The target is a bacterial YCII-related domain-containing protein.

Target sequence: MRFMVIVKASPESENGQMPTAEELTAMGNYNEELVKAGVMLAGDGLYPSSKGARVAFDAKGATTVIDGPFAETKELIAGFWIWELPSLQDAVEWLKKAPFQSGEVEIRQVHGAEAFEDVMTDEQKAQEDRLREQISARSQ

Starting minibinder: SLSSSEADEQIEEGLAALRSAIRNGDAEEALSYAKFLLEAVKEHGNEDQREELHPLLRKMMFSFGDPSR

Structure prediction before any mutation:
Amino acid sequence: MRFMVIVKASPESENGQMPTAEELTAMGNYNEELVKAGVMLAGDGLYPSSKGARVAFDAKGATTVIDGPFAETKELIAGFWIWELPSLQDAVEWLKKAPFQSGEVEIRQVHGAEAFEDVMTDEQKAQEDRLREQISARSQ
Amino acid sequence: SLSSSEADEQIEEGLAALRSAIRNGDAEEALSYAKFLLEAVKEHGNEDQREELHPLLRKMMFSFGDPSR
Repeated sequence: MRFMVIVKASPESENGQMPTAEELTAMGNYNEELVKAGVMLAGDGLYPSSKGARVAFDAKGATTVIDGPFAETKELIAGFWIWELPSLQDAVEWLKKAPFQSGEVEIRQVHGAEAFEDVMTDEQKAQEDRLREQISARSQ
Repeated sequence: SLSSSEADEQIEEGLAALRSAIRNGDAEEALSYAKFLLEAVKEHGNEDQREELHPLLRKMMFSFGDPSR
């Protein structure tokens, strides 16, 4: 099972406060454990929402662009991982070991290819395969 | 203490070295450059250097550096 692990923003991260050397050391050690265990597939930090934008679509197909920063800091994202683990409970146990002092981390299961098999046409499946191959070739 | 141009040169060299260490997955080297840069940019850095450092440190918080693209 793949999980998106979403580290929520804080007022400090939204204001561009840098990590301390102690935080970098602790997180580096934790990330090393994730890699050694084969848990981490991907991870990165995000810029503050002041560097971002939202595009809203209405029912008529009109769009609105909203520049950051955004309200509701606890709903914003400071960073993320993609993990591979047998279950949500395994992901929770791994996350409990993280050296965070505060804040909140959300774990959401990522859809596998099988999630929509029952509703996809053969043409839609073939398109998905072509797109996945193109993305894979570009990453190499 | 360093002159302004000496500090600027060392910060730029450090940023390049940090990017390379992250790309190569060298976590110990990346941490060493990050610790130096935290102090140097705080004492002598300009806004552009702070903005360059910040995303590199955030990347380190959630990865060990992946050279693949």

None of these binders has been made or tested, so every structure and binding effect here is a prediction.

We begin by giving the binder His54Leu, in its third helix, and the result is a better predicted binder. Histidine rests against the target's Gly16, Met18 and Pro48, and leucine keeps the same neighbours. The gain therefore probably comes from chemistry, with a hydrocarbon side chain suiting this largely nonpolar patch better than a polar ring. This becomes our working design.

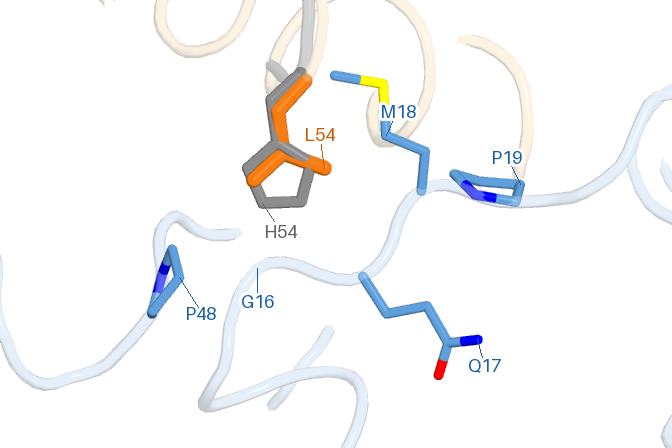
His54Leu beside target Gly16, Met18 and Pro48, with the old side chain gray, the new one orange and the target's residues blue. Throughout, dashed lines are the polar contacts of just the one model drawn; the discussion ignores those that don't recur across predictions.

Round two tries Phe62Val, which comes out behind in the prediction. The binder's phenylalanine reaches into the target's strands, touching Val7, Asp44, Gly45, Gly79 and Trp81. Valine keeps the backbone hydrogen bond to Trp81 but loses Val7, Gly45 and Gly79. Glycines leave room for a broad ring, and valine seems too short to fill it. Phe62 stays.

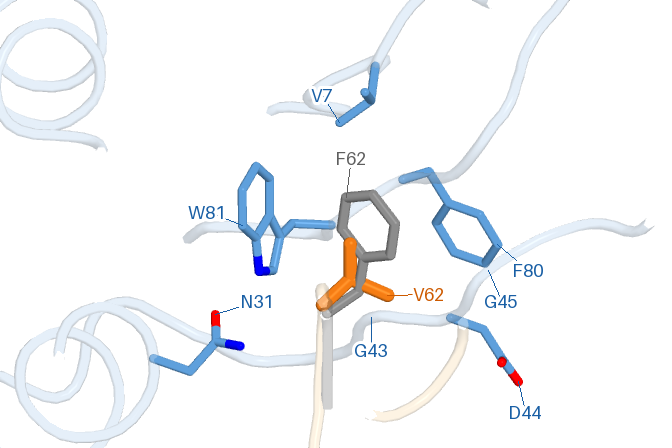
Phe62Val with target Val7, Gly43, Asp44, Gly45 and Trp81.

Next we combine Arg50Tyr, Pro55Ala and Leu57Ala, and this variant comes out ahead in the prediction. Tyrosine lies against target Met18, as arginine did, and adds a hydrogen bond to the backbone of target Gly16. The binder's Ala55 still touches target Tyr47, while its Ala57 keeps target Pro19 and Leu24 but lets go of Met18. Some contacts disappear elsewhere, including the salt bridge from binder Glu51 to target Lys51. The new hydrogen bond is an appealing explanation, though we cannot divide the credit. All three mutations enter the working design.

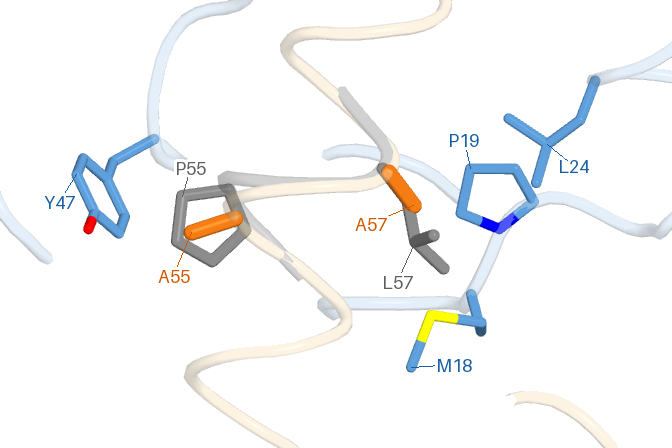
Leu57Ala and Pro55Ala with target Met18, Pro19, Leu24 and Tyr47.

With Tyr50Phe, Phe62Pro and Arg69Lys, we get a far poorer predicted binder. The prediction cannot place it reliably on the target, so we reason from what was there before. Phenylalanine at binder position 50 lacks tyrosine's hydrogen-bonding hydroxyl. Proline at 62 removes the ring from the target's strands and may distort the binder's helix. Either seems more serious than changing the binder's Arg69, which only grazed target Gly43. We keep none of them.

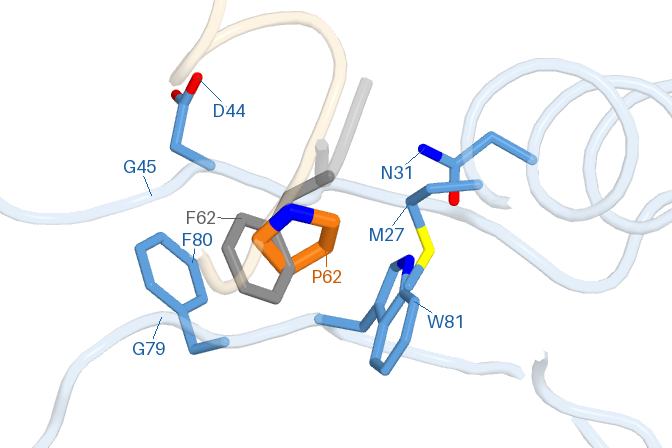
Phe62Pro with target Asp44, Gly45, Gly79 and Trp81.

Round five changes that terminal arginine alone, with Arg69Gln, and the prediction is about level. The faint touch on target Gly43 gives way to no lasting contact at all. The positive charge at the binder's tip appears to contribute little at this stage, and the working design is unchanged.

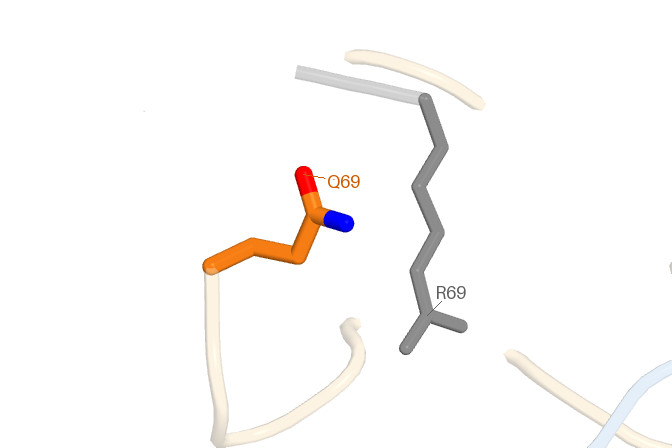
Arg69Gln, with the old binder laid onto the new pose and no target residue near enough to draw.

Ala34Glu, Leu38Ile and Phe62Met together come out far behind in the prediction, with no dependable binding pose. In the binder's second helix, Ala34 sat just within reach of target Leu24, and Leu38 lay against target Met18 and Ala21. The mutations bring a charge toward that nonpolar surface, alter the leucine's branching, and replace the flat ring at 62 with a flexible chain. Any of these could do harm, and we discard the set.

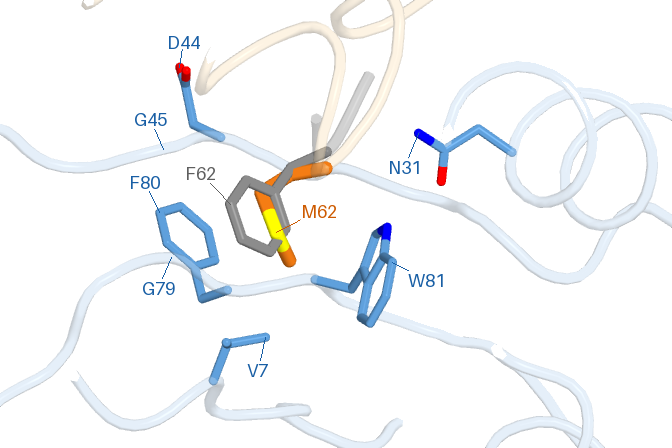
Phe62Met with target Val7, Asp44, Gly45, Gly79 and Trp81.

Now take Tyr50Leu by itself. It makes a much poorer predicted binder. Leucine cannot form the hydrogen bond to the backbone of target Gly16, and it only brushes target Met18. The salt bridge between binder Glu51 and target Lys51 returns without rescuing the design. Being hydrophobic is apparently not enough here: the ring's reach, its hydroxyl or both seem to matter. We hold on to Tyr50.

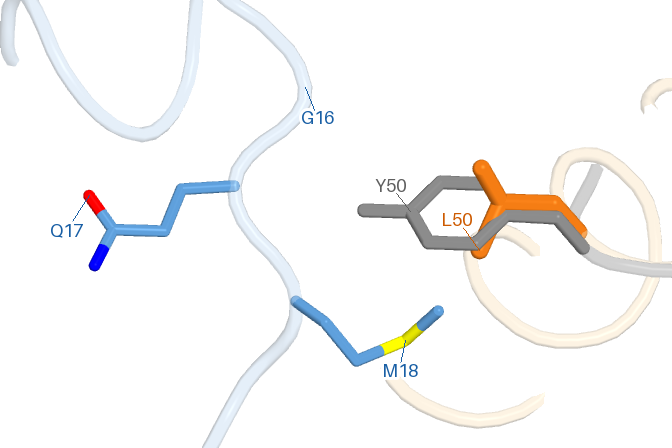
Tyr50Leu with target Gly16, Gln17 and Met18.

In round eight, Ala57Glu, Arg58Met and Ser68Thr leave the design well behind in the prediction, by a large margin. Glutamate takes alanine's place against target Pro19 and Leu24, which offer its charge no partner. Methionine gives up arginine's hydrogen bonds to the backbone of target Ser13 and Leu46, lying instead against target Pro19, Gly45 and Ala78. Binder position 68 stays clear of the target. The stranded charge and the lost hydrogen bonds are both plausible costs, and the working design stands.

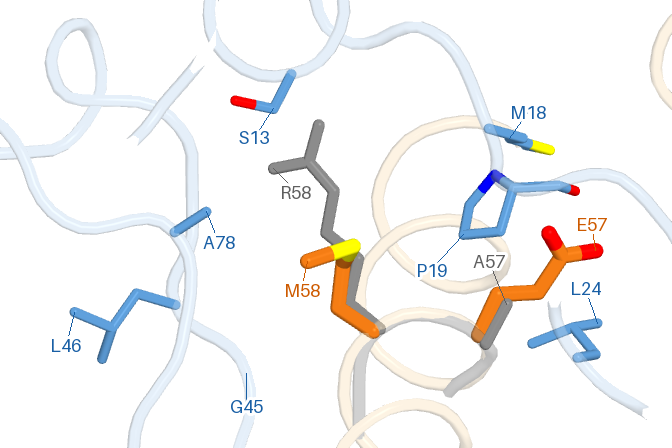
Arg58Met and Ala57Glu with target Ser13, Pro19, Leu24, Gly45, Leu46 and Ala78.

The variant carrying Leu31Met, Leu53Asp and Phe62Gln is a far poorer predicted binder, and its position on the target is uncertain. The binder's Leu31 had rested on target Leu24 and Thr25, and its Leu53 on target Met18. Aspartate at 53 and glutamine at 62 put polar groups where nonpolar ones covered the target, which probably makes burial costly. We cannot separate their effects from that of the methionine, and all three are dropped.

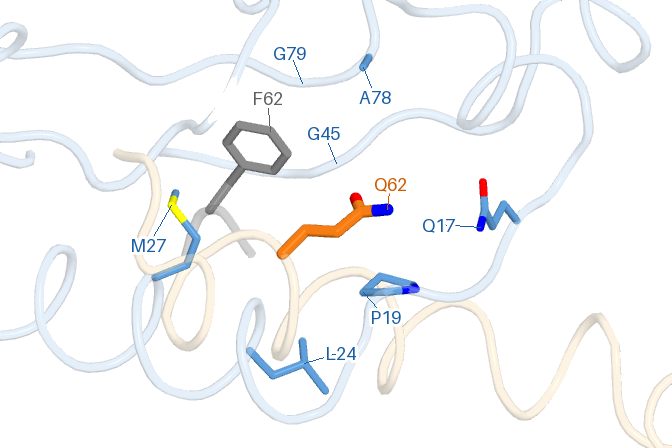
Phe62Gln, laid onto the earlier design's pose, with target Pro19, Leu24, Met27, Gly45, Ala78 and Gly79.

Then come Ala57Met, Met61Trp and Phe62Lys, which fall far behind in the prediction and yield no trustworthy complex. The binder's Met61 had fitted among target Pro19, Glu23, Leu24 and Met27. Enlarging both it and nearby Ala57 may crowd that space, while lysine brings a charge to the site the phenyl ring occupied. We return to the working design.

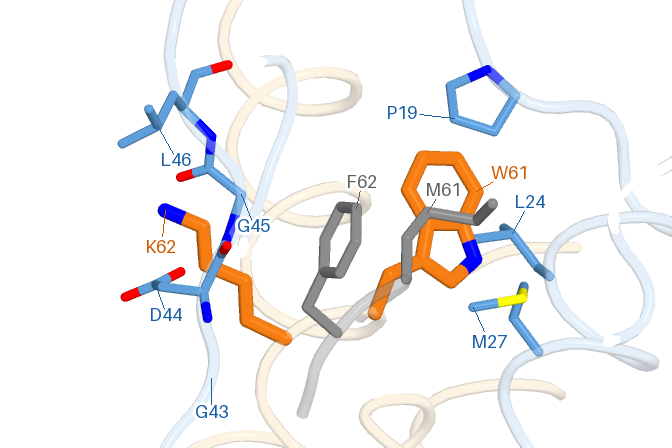
Met61Trp and Phe62Lys, laid onto the earlier design's pose, with target Pro19, Leu24, Met27, Asp44 and Gly45.

Round eleven brings Lys35Glu, Met61Ala and Phe62Asp. This is a much poorer predicted binder, again without a settled pose. The binder's Lys35 had only skimmed target Ala21 and Thr25, so the other mutations look more consequential. Alanine removes most of the side chain at 61, and aspartate at 62 would put a negative charge near target Asp44. None is carried forward.

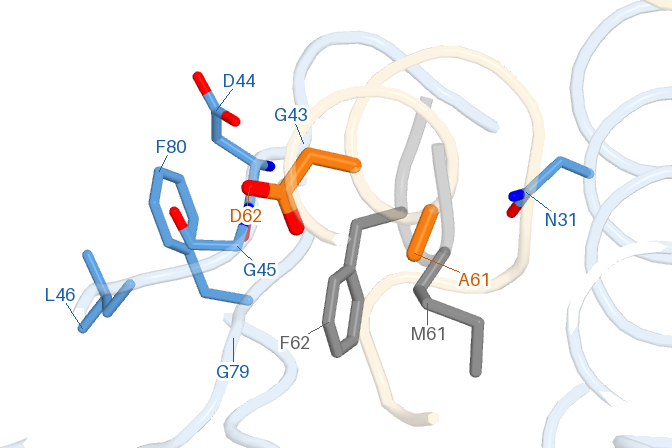
Phe62Asp and Met61Ala, laid onto the earlier design's pose, with target Asn31, Gly43, Asp44, Gly45 and Gly79.

Ala27Leu, Glu52Ala and Arg58Met give us a better predicted binder. Alanine at 27, in the binder's second helix, made no steady contact, whereas leucine reaches Gly28 and Glu32 on a target helix. Binder position 52 remains off the interface. Methionine again trades arginine's hydrogen bonds for packing, here on target Pro19 and Gly45. The salt bridge to target Lys51 returns, and binder Ala55 leaves target Tyr47.

We cannot single out one mutation, but the arginine's hydrogen bonds are evidently dispensable in this setting. That shifts suspicion for round eight toward Ala57Glu. The working design takes all three of the new mutations.

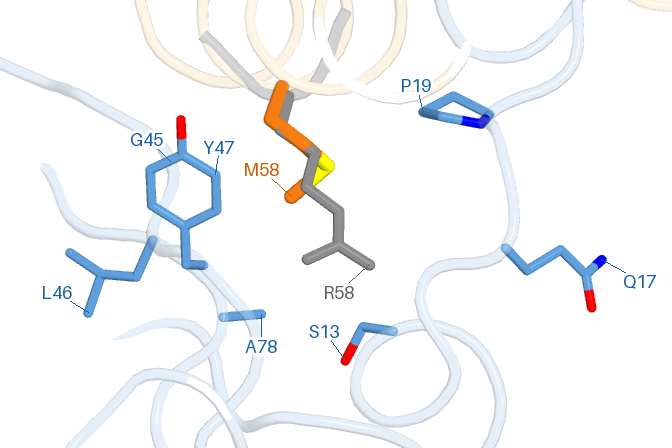
Arg58Met with target Ser13, Pro19, Gly45 and Leu46.

When we introduce Leu38Tyr, Leu53Ile and Ala57Gly, the design comes out far behind in the prediction. Tyrosine keeps target Met18 and gains a hydrogen bond to the backbone of target Pro19, but loses target Ala21. Isoleucine still touches Met18, while glycine hardly reaches target Pro19 and Leu24. The binder's Tyr50 also loses a hydrogen bond it had been making to the backbone of Met18. The fit around this target loop may be disturbed, and glycine may loosen the binder's helix. We set these aside.

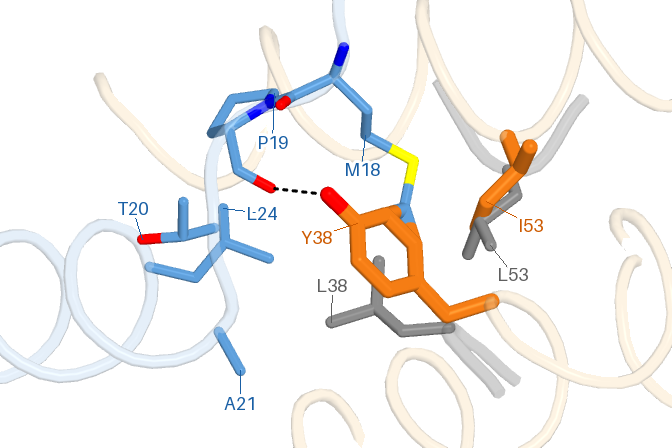
Leu38Tyr and Leu53Ile with target Met18, Pro19, Ala21 and Leu24.

Round fourteen tests Leu31Gln, Leu38Phe and Phe64Met, and the outcome is a far poorer predicted binder. Glutamine makes only glancing contact with target Leu24 and Thr25, where leucine sat firmly. Phenylalanine at 38 actually spreads further, adding target Thr20 and Leu24, and binder position 64 stays marginal, near target Val35. Losing the nonpolar contact at 31 is a likely cost, though the larger ring at 38 could also fit awkwardly. The working design remains as it was.

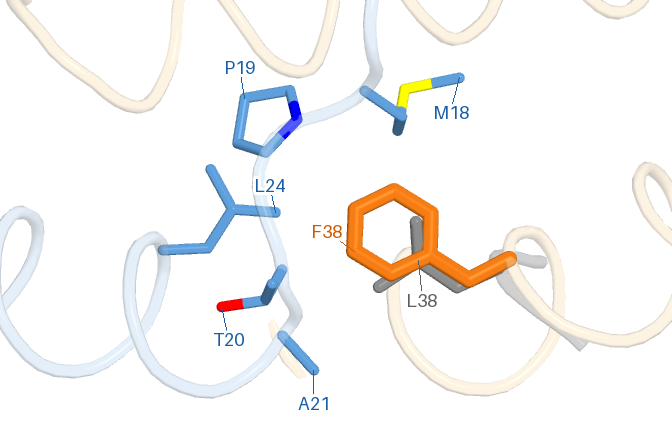
Leu38Phe with target Met18, Thr20, Ala21 and Leu24.

Pro67Ala, in the binder's tail, is neither a better nor a poorer predicted binder to any clear degree. Neither residue holds a steady contact with the target, which fits the flat result, although binder Ala55 regains target Tyr47. We leave the proline in place.

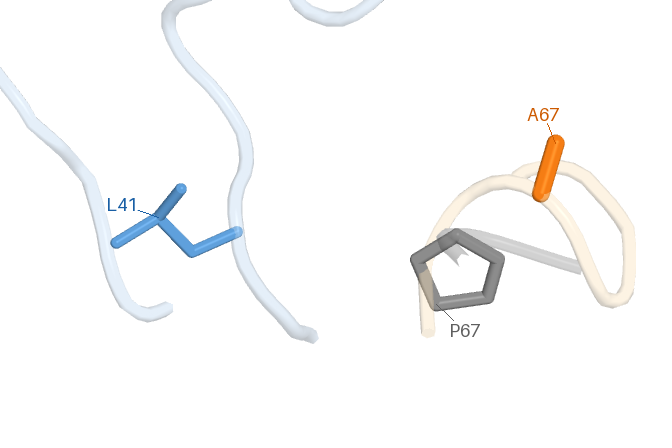
Pro67Ala near target Leu41.

Another loop mutation, Gly25Pro, comes out ahead in the prediction. Neither glycine nor proline has a lasting contact with the target, so direct packing does not explain this. Elsewhere, binder Leu27 gains target Asn29, binder Met60 gains target Leu24 and binder Asp66 gains target Ala42, while binder Met58 leaves target Pro19. Proline may stiffen the loop leading into the second helix and subtly adjust how the binder sits. Pro25 joins the working design.

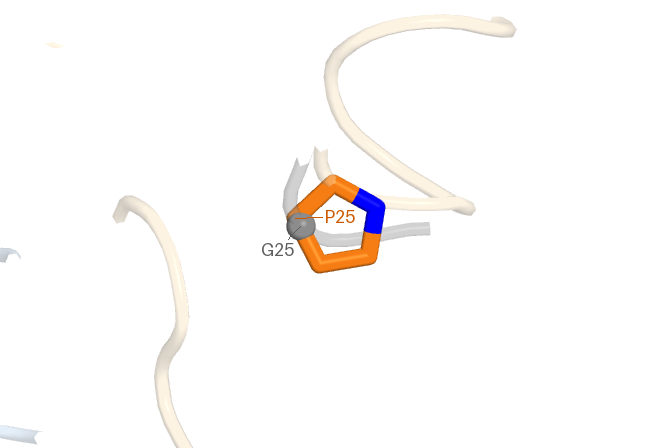
Gly25Pro, with no target residue near enough to draw.

With Leu31Tyr, Leu38Val and Glu51Asp, the design lands far behind in the prediction. Tyrosine keeps target Leu24 but exchanges Thr25 for Gly28. Valine holds target Met18 and loses Ala21, and the shorter aspartate no longer forms the salt bridge to target Lys51. The binder's Leu27 also slips off target Gly28 and Asn29. Since an earlier design improved while losing that salt bridge, altered packing along the second helix seems the likelier cause. We keep the previous residues.

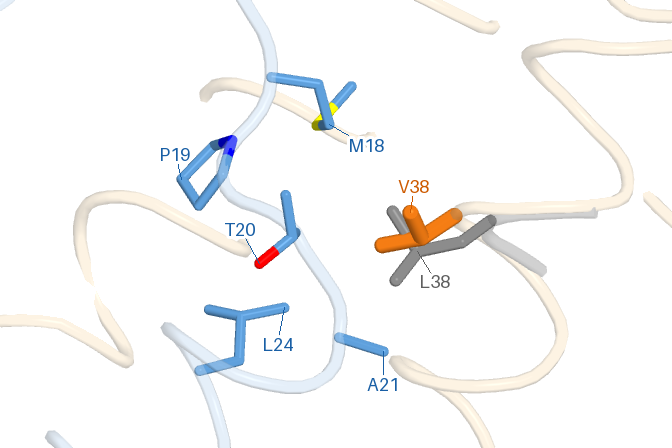
Leu38Val with target Met18 and Ala21.

Round eighteen combines Leu27Gln, Leu54Phe and Pro67Gln, making a poorer predicted binder. Glutamine at 27 loses leucine's hold on target Gly28, Asn29 and Glu32. The binder's Pro67 has by now settled on target Met40 and Leu41, and glutamine loses those too, while neighbouring Asp66 lets go of target Ala42 and Gly43. Phenylalanine at 54 adds target Gln17 and Pro48, but whatever it offers apparently fails to cover those losses. These mutations are not kept.

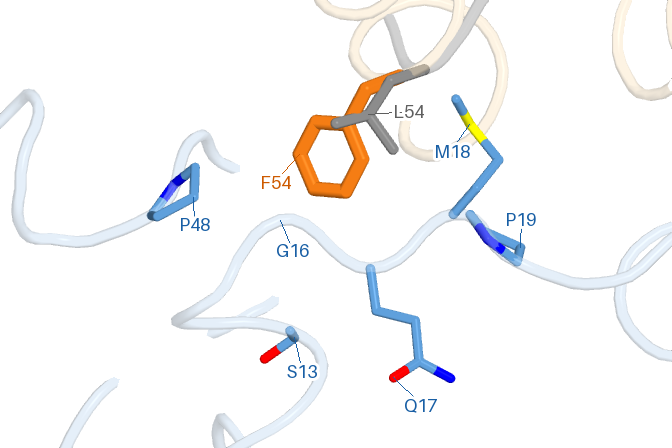
Leu54Phe with target Gly16, Gln17, Met18 and Pro48.

Met61Val comes out about even in the prediction. Valine retains target Met27 and the backbone hydrogen bond to target Asn31, but gives up target Pro19, Glu23 and Leu24. The contacts do not explain why so much lost packing costs so little, and they may overstate the need for a long side chain here. The working design keeps Met61.

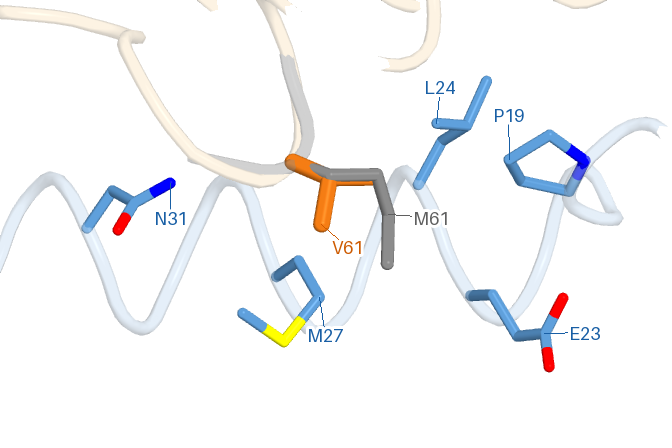
Met61Val with target Pro19, Glu23, Leu24, Met27 and Asn31.

The best design overall is therefore the one from round sixteen, carrying Gly25Pro, Ala27Leu, Arg50Tyr, Glu52Ala, His54Leu, Pro55Ala, Leu57Ala and Arg58Met. It is a far better predicted binder than our starting point, and its interface is modelled with confidence.

Final sequence: SLSSSEADEQIEEGLAALRSAIRNPDLEEALSYAKFLLEAVKEHGNEDQYEALLALAMKMMFSFGDPSR

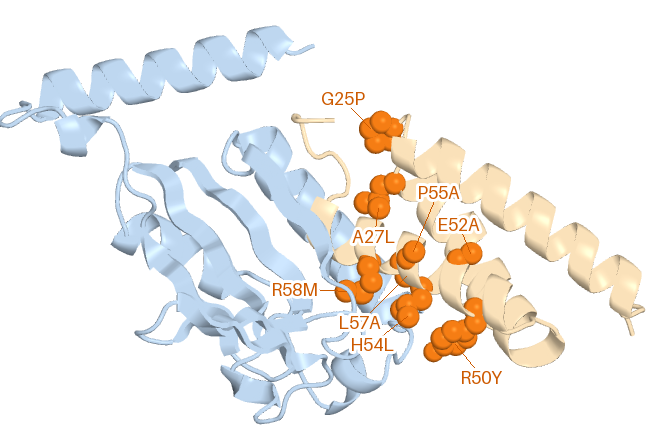
The whole final complex, with the target pale blue, the binder pale orange and the side chains that differ from the start as orange spheres.

So what does this target want from a binder? The predictions favor mostly nonpolar coverage, held in place by hydrogen bonds involving the backbone. Binder position 62 calls for phenylalanine, lying against target Val7, Gly45, Gly79 and Trp81. Every variant that replaced it fell behind, though only valine was tested alone. At the target's Gly16 to Pro19 loop, the predictions favor tyrosine at binder position 50, where it bonds to the target's backbone, and leucine at 54. Both preferences rest on single mutations.

With less certainty, since these changes came in groups, they favor leucines at binder positions 27, 31 and 38 along the target's helix, another at 53 on target Met18, and a small alanine at 57. Position 61 accepts methionine or valine, and proline at 25 helps from outside the interface. At the edges, binder Glu51 pairs with target Lys51, and binder Lys59 and Arg69 with target Asp44, but the salt bridge to Lys51 never made up for losses elsewhere.

The predictions argue against removing the rings at binder positions 50 and 62. They also caution against putting polar or charged groups on the nonpolar surface around target Met18, Pro19 and Leu24, and against assuming that a larger side chain is an improvement simply because it touches more of the target.